The site on this DUF3592 domain-containing protein poses a mixed chemical problem. Its strands expose valine, leucine and isoleucine among lysines, arginines and aspartates, so a binder has to cover nonpolar surface without leaving polar groups stranded. The binder was an antibody Fv. All structures and outcomes were computed predictions, not measurements.

Target: MKIERKMISYCALLAYLTIPIYHMWKDNKISETPSVTLGVVDNLYYAHYLPYFSYTYKVNGKRFKGSEKRFGRFGLLKKGDTIIVNYDFKSPDISKPYIRK

Starting design: VH: QVQLVQSGAEVKKPGASVKVSCKASGYTYGYSLFNWVRQAPRQGLEWMGMIVLDVPLYRYAQKFKDRVTMTRDTSTSTVYMELSSLRSEDTAVYYCARQPLYSRYSNGLDYWGQGTLVTVSS VL: DIVMTQTPLSLSVTPGQPASISCRSSESLLYSDDYSFLYWYLHKPGQPPQLLIYLASNRASGVPDRFSGSGSGTDFTLKISRVEAEDVGVYYCMQREEGIFTFGGGTKVEIK

Predicted complex (target, then binder):
């Protein structure tokens, strides 16, 4: 029982840390074979008390979806807005919205 | 205030090429997509293609795909449209027009250049 | 490719009378549940085209309230409640699909 509570705490901590690692992996994968296209914002929502948006884009006639936190420049987005989407050439379902560096 | 200033009128012979410039000035805080639209005498508006200033993203209308090239110079906020293998049917006024991205895109093509007359005559 | 069909091709209107222009797209322009990517432009000779209506029904800044747009999906209408001399020109509908634009054939409006 005491070991189970410590294991649950460690699992929660590991889950908390894996979100940034996934986003870092996604950024690195897109950086290896980057491509750009236009996308359209299709929904605004909250997840884990944070504002998000989802978007749809096409690559070679096929539709894909993505999502991102609606912070900074993205805070003014509305449904139907056109954005620039960075996607991975080899795996177009992996994407992020473009941000000027 | 965003302003689009195009290069001056040109007269070309069939078979030549023309390159029209469009310089954006004023406040361009958002990302922008630039479109090229032409109108031949007694004809309607015809979309030719678009280019984004900040990233290597462009699209050409199928009709012009083999003859049009659009380029950009980010240091001068200038976009270019080059049309090759000119024919008399290419005589038209050529416009550049801006579409904002991210926010305020809903305004469509909100700022237009003054137009550039290209005359193709033998 | 989306085809945009405007009717009528030309329209002769007595000053002060209403005018109505129709635009039909070959595919639905409806985005999400409420927005149609349909725009109206007025092109006067010697001037660049001027945006009148965006997203089917919203007037652009500085456009008089005698202009109104309506419709959704595939069928759209531009109305001028009272045509004035300054409204003469060619009216175009335009669709937007992921950065690709298509204009209708145009409707010439004249004062008789």

H: and L: mark the binder's heavy and light chains, each numbered sequentially; residues without a prefix are the target's.

## Trial 1

Asparagine went in place of H:Leu101, which lay against Thr82 and Ile84; tyrosine in place of L:Phe37, which touched Gly80; and glutamine in place of L:Arg96, which hydrogen-bonded to Gly80 and Thr82. Predicted affinity fell sharply, and the start remained the working design. No reliable pose emerged, so lost nonpolar packing was only a possible explanation.

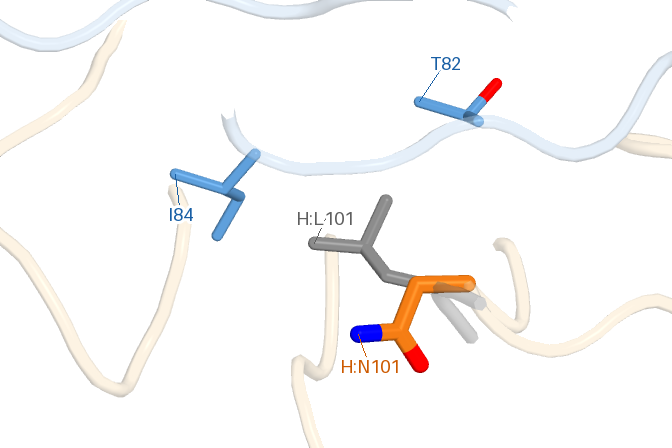
Asparagine in place of H:Leu101 near Thr82 and Ile84, with the old side chain gray, the new orange and the target blue. Each close-up shows one of several predicted models, with close polar atoms joined by dashes; the text counts only contacts that most of the models share.

## Trial 2

Aspartate replaced H:Tyr31, which contacted Tyr98 and Arg100; glutamate replaced H:Asp54, salt-bridged to Arg100; and alanine replaced H:Gln99, which grazed Thr82. This left the modelled hold about as it was, and nothing was kept. Only the glutamate still brushed the target, but H:Tyr29 settled against Arg100, perhaps compensating.

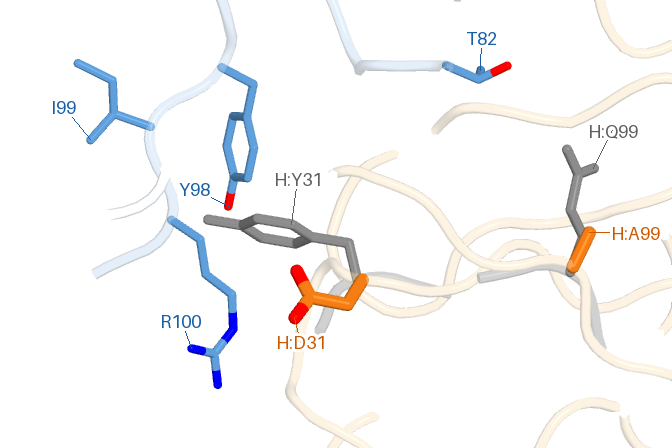
Aspartate in place of H:Tyr31 and alanine in place of H:Gln99, with Thr82, Tyr98 and Arg100.

## Trial 3

Isoleucine went in place of H:Val52, which grazed Ile84; glycine in place of H:Arg104, which had no stable partner; and phenylalanine in place of L:Tyr35, which rested on Lys79. The variant was predicted to associate more readily and became the working design. H:Ile52 packed against Ile84, the H:Gly104 backbone hydrogen-bonded to Asp81, and L:Phe35 covered Val40, Lys79 and Gly80. Fuller packing and less positive charge near the target's lysines may both have helped.

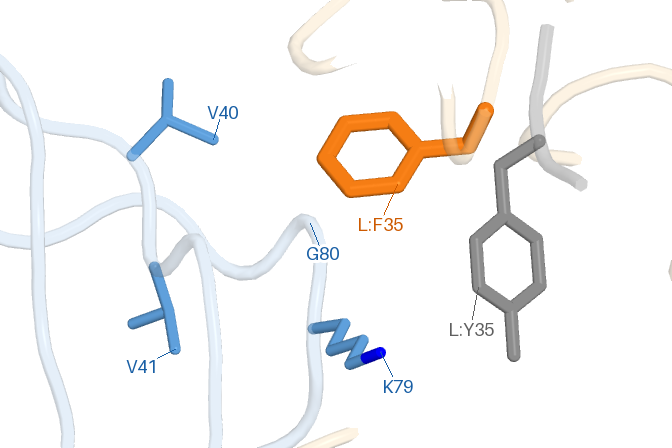
Phenylalanine in place of L:Tyr35, with Val40, Lys79 and Gly80.

## Trial 4

Threonine replaced H:Tyr58, which made no lasting contact; glycine replaced H:Tyr105, which brushed Asp81; and histidine replaced L:Arg96, hydrogen-bonded to Thr82. The set was a predicted upgrade to binding and was carried forward. The new residues touched the target lightly at most, though H:Asp54 gained packing against Tyr98. The contacts explained little; shedding bulk and positive charge may have eased the approach.

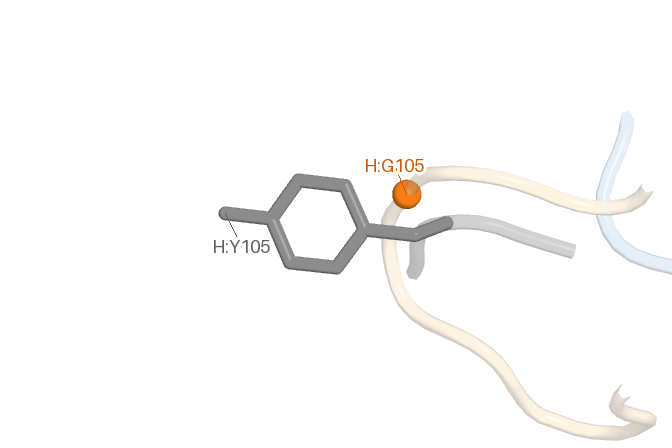
Glycine in place of H:Tyr105, with no target residue near enough to draw.

## Trial 5

Leucine went in place of L:Phe37, by now against Val40, and aspartate in place of both L:Glu97 and L:Glu98, each salt-bridged to Lys58. Computed affinity rose, making this the working design. L:Leu37 kept Val40, L:Asp97 kept its bridge, and L:Asp98 merely packed against Lys58. Shorter side chains possibly let the light chain settle closer, since L:Phe35 reached Asp42 and L:Leu55 reached Gly80.

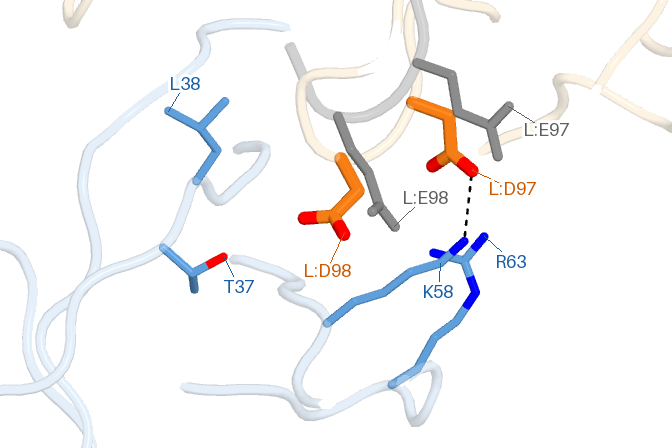
Aspartates in place of L:Glu97 and L:Glu98, with Lys58 and Arg63.

## Trial 6

Tyrosine replaced H:Ile52, which lay on Ile84; threonine replaced H:Ser103, hydrogen-bonded to Asp81; and methionine replaced L:Phe35, which spanned Val40, Asp42, Lys79 and Gly80. The mutations loosened the predicted hold and were dropped. The threonine only grazed Asp81 and the methionine missed Val40. H:Tyr52 kept Ile84 but may have crowded H:Val55, which lost it.

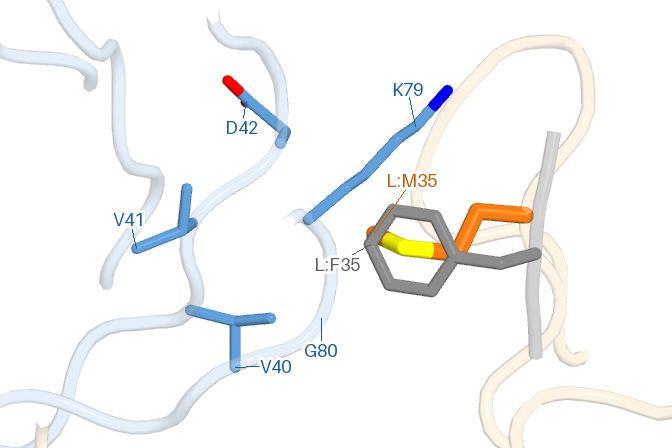
Methionine in place of L:Phe35, with Val40, Asp42, Lys79 and Gly80.

## Trial 7

Leucine went in place of H:Phe34, which had no stable target contact, and glycine in place of both H:Pro56, which skimmed Val36, and L:Ser32, hydrogen-bonded to Asp42. The variant was expected to associate about as readily as the working design, which stayed. None of the new residues engaged the target, suggesting that the serine's bond was dispensable here.

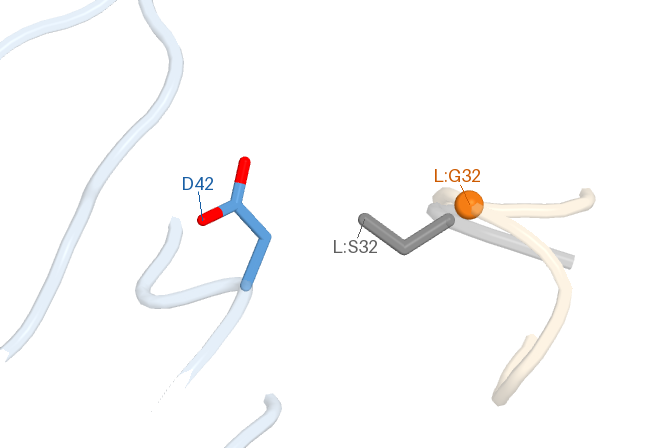
Glycine in place of L:Ser32, with Asp42.

## Trial 8

Aspartate replaced H:Pro56, at the edge of Val36; glutamine replaced H:Gly104, whose backbone bonded to Asp81; and tyrosine replaced H:Asn107, hydrogen-bonded to the Gly80 backbone. This was a predicted downgrade and was set aside. The glutamine lay against Leu76 and Lys78, but both hydrogen bonds vanished, as did that between H:Ser103 and Asp81. Larger residues probably disturbed the loop's polar fit.

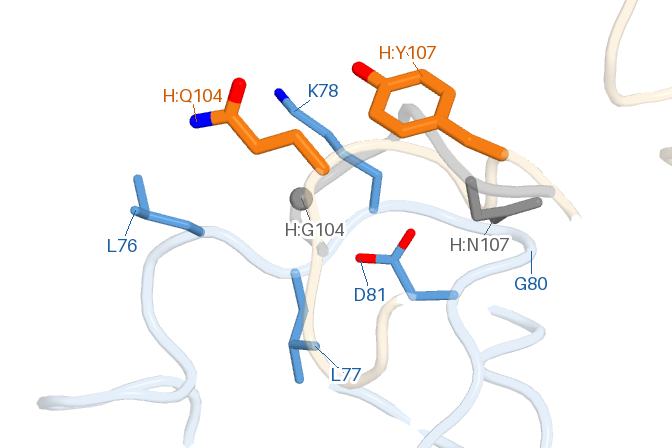
Glutamine in place of H:Gly104 and tyrosine in place of H:Asn107, with Leu76, Lys78, Gly80 and Asp81.

## Trial 9

Lysine went in place of H:Leu101, which covered Thr82 and Ile84; isoleucine in place of H:Gly105, which brushed Lys78 and Asp81; and glutamate in place of L:Asp97, paired with Lys58. Predicted affinity dropped far below that of the working design, which was retained. The salt bridge survived, but neither new heavy-chain residue held a contact. A charge was probably poorly suited to the nonpolar surface at Ile84.

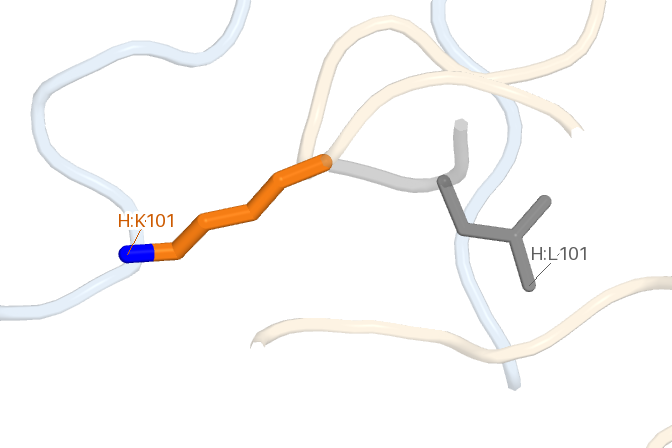
Lysine in place of H:Leu101, with the old binder overlaid on the new pose and no target residue near enough to draw.

## Trial 10

Glutamine replaced H:Leu33, which touched Leu38; phenylalanine replaced H:Leu101, on Thr82 and Ile84; and tyrosine replaced L:Phe35, on Val40, Asp42, Lys79 and Gly80. The modelled hold was looser, so none was kept. Both rings preserved the old packing, and the tyrosine added hydrogen bonds to the target backbone. However, H:Gln33 only skimmed Leu38, H:Met50 lost it and H:Ile52 lost Ile84, which likely outweighed the gains.

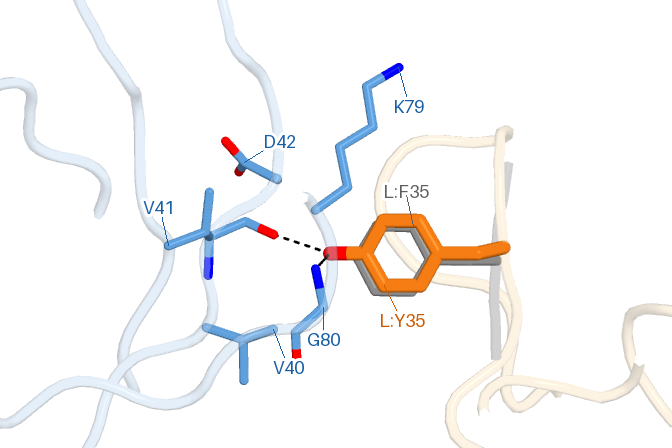
Tyrosine in place of L:Phe35, with Val40, Val41, Asp42, Lys79 and Gly80.

## Trial 11

Alanine went in place of H:Tyr31, which engaged Arg73, Tyr98 and Arg100; valine in place of H:Leu101, on Thr82 and Ile84; and leucine in place of L:Tyr31, on Val40. The variant was predicted to associate less readily and was discarded. The valine and leucine kept their predecessors' partners, whereas the alanine only grazed Ile84 and Arg100, making the missing heavy-chain ring a plausible cause.

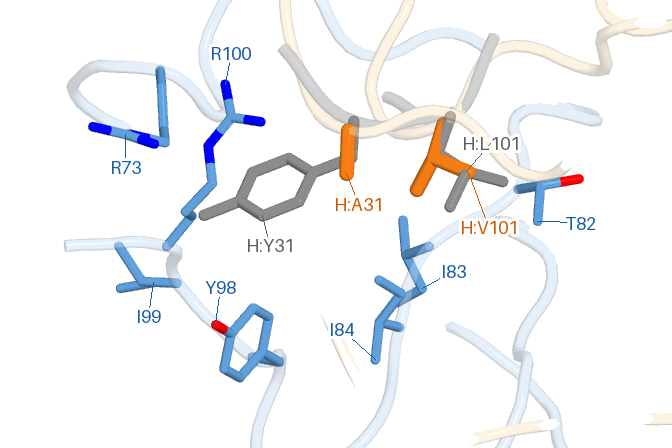
Alanine in place of H:Tyr31 and valine in place of H:Leu101, with Arg73, Thr82, Ile84, Tyr98 and Arg100.

## Trial 12

Leucine replaced H:Ile52, on Ile84; serine replaced H:Arg59, hydrogen-bonded to Thr37; and tyrosine replaced H:Gly105, which skimmed Lys78 and Asp81. This amounted to a computed downgrade, and the working design stood. The leucine kept Ile84, but the serine seemed too short to reach Thr37. The H:Tyr105 backbone bonded to Asp81 while H:Ser103 let go, suggesting a shifted loop.

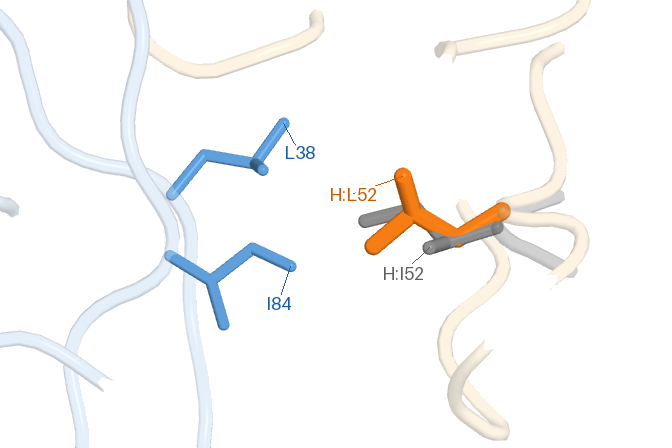
Leucine in place of H:Ile52, with Leu38 and Ile84.

## Trial 13

Alanine went in place of H:Leu101, on Thr82 and Ile84; methionine in place of H:Gly105, near Lys78 and Asp81; and aspartate in place of L:Tyr31, on Val40. Predicted affinity was lowered, and the set was dropped. The alanine missed Ile84, the methionine only brushed Asp81, and H:Ser103 lost its bond. The aspartate paired with Arg63, but repulsion from nearby Asp42 may have offset that.

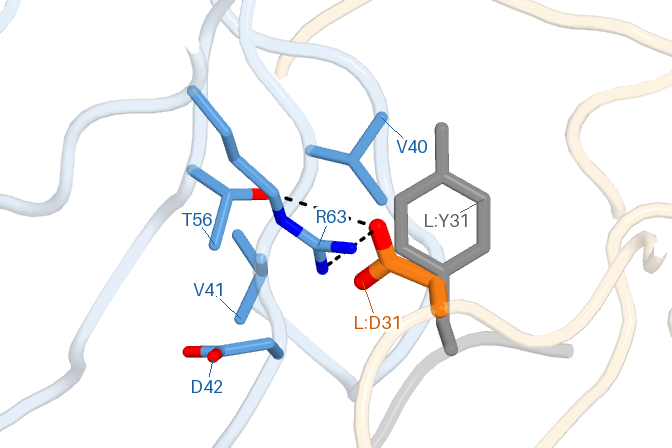
Aspartate in place of L:Tyr31, with Val40, Asp42 and Arg63.

## Trial 14

Aspartate replaced H:Tyr31, against Arg73, Tyr98 and Arg100; glutamate replaced H:Asp54, paired with Arg100; and glycine replaced L:Ser32, bonded to Asp42. This left the predicted hold looser and was not adopted. Both acids bridged to Arg100, H:Asp31 also bridged to Arg73, and the glycine lost Asp42. The same acids had appeared in the neutral trial 2; the tyrosine had since gained Arg73 and was perhaps costlier to lose.

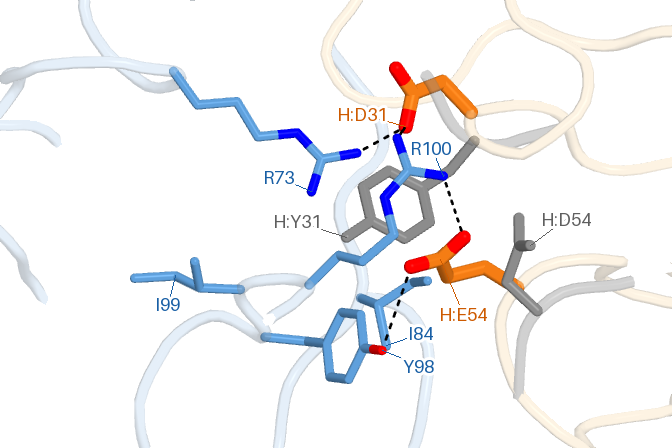
Aspartate in place of H:Tyr31 and glutamate in place of H:Asp54, with Arg73, Tyr98 and Arg100.

## Trial 15

Arginine went in place of H:Gly104, bonded to Asp81; tyrosine in place of H:Gly105, near Lys78 and Asp81; and glutamate in place of L:Asp97, paired with Lys58. The variant was expected to associate far less readily and was rejected. The Lys58 bridge persisted, but the bonds from H:Ser103 and H:104 to Asp81 disappeared, and the arginine sat near Lys78. Repulsion and bulk probably acted together.

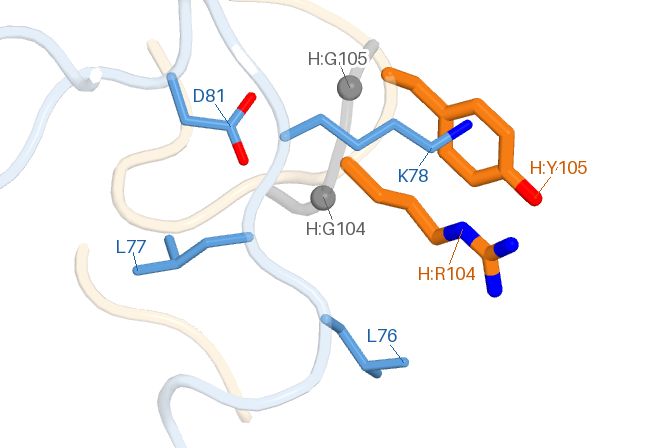
Arginine in place of H:Gly104 and tyrosine in place of H:Gly105, with Lys78 and Asp81.

## Trial 16

Tryptophan replaced H:Val55, on Ile84 and Tyr98; phenylalanine replaced L:Tyr31, on Val40; and leucine replaced L:Asp34, salt-bridged to Lys79. The set was a large predicted downgrade and was not kept. The phenylalanine broadened its contacts, but the tryptophan traded Ile84 for Val36, and the leucine lay against charged Asp42. Lost central packing and the missing salt bridge were likely contributors.

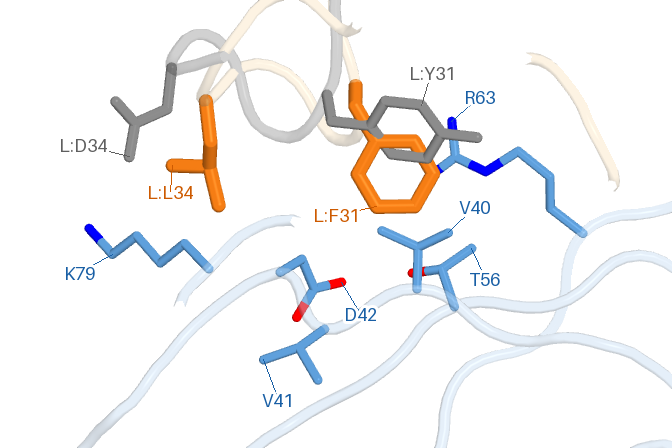
Phenylalanine in place of L:Tyr31 and leucine in place of L:Asp34, with Val40, Asp42 and Lys79.

## What the predictions favored

The best design combined the mutations of trials 3, 4 and 5 and was predicted to bind far better than the start.

Final design: VH: QVQLVQSGAEVKKPGASVKVSCKASGYTYGYSLFNWVRQAPRQGLEWMGMIILDVPLTRYAQKFKDRVTMTRDTSTSTVYMELSSLRSEDTAVYYCARQPLYSGGSNGLDYWGQGTLVTVSS VL: DIVMTQTPLSLSVTPGQPASISCRSSESLLYSDDFSLLYWYLHKPGQPPQLLIYLASNRASGVPDRFSGSGSGTDFTLKISRVEAEDVGVYYCMQHDDGIFTFGGGTKVEIK

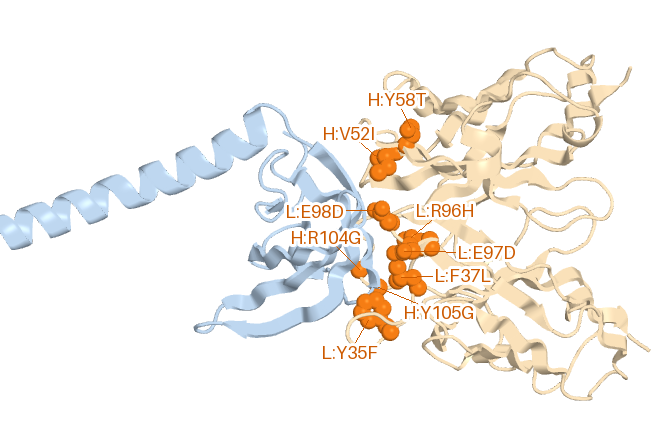
The final complex, with the target pale blue, the binder pale orange and side chains changed from the start as orange spheres.

Because mutations came in groups, preferences at single positions remained inferences. At the centre, the predictions favored medium-sized nonpolar side chains: H:Leu101, H:Ile52 and H:Val55 around Ile84, and H:Leu33 and H:Met50 on Leu38. Aromatic rings extended the interface, with H:Tyr31 against Arg73, Tyr98 and Arg100, and L:Phe35 across Val40 and Lys79. H:Tyr102, never varied, lay against Phe74, Leu77 and Ile83 and hydrogen-bonded to the target backbone.

The predictions also favored small residues beside Asp81 (H:Ser103, H:Gly104 and H:Gly105) and acids facing lysines (L:Asp34 at Lys79, L:Asp97 at Lys58). They argued against polar or charged residues at H:101, bulk at H:55, H:104 or H:105, and like charges beside Lys78 or Asp42.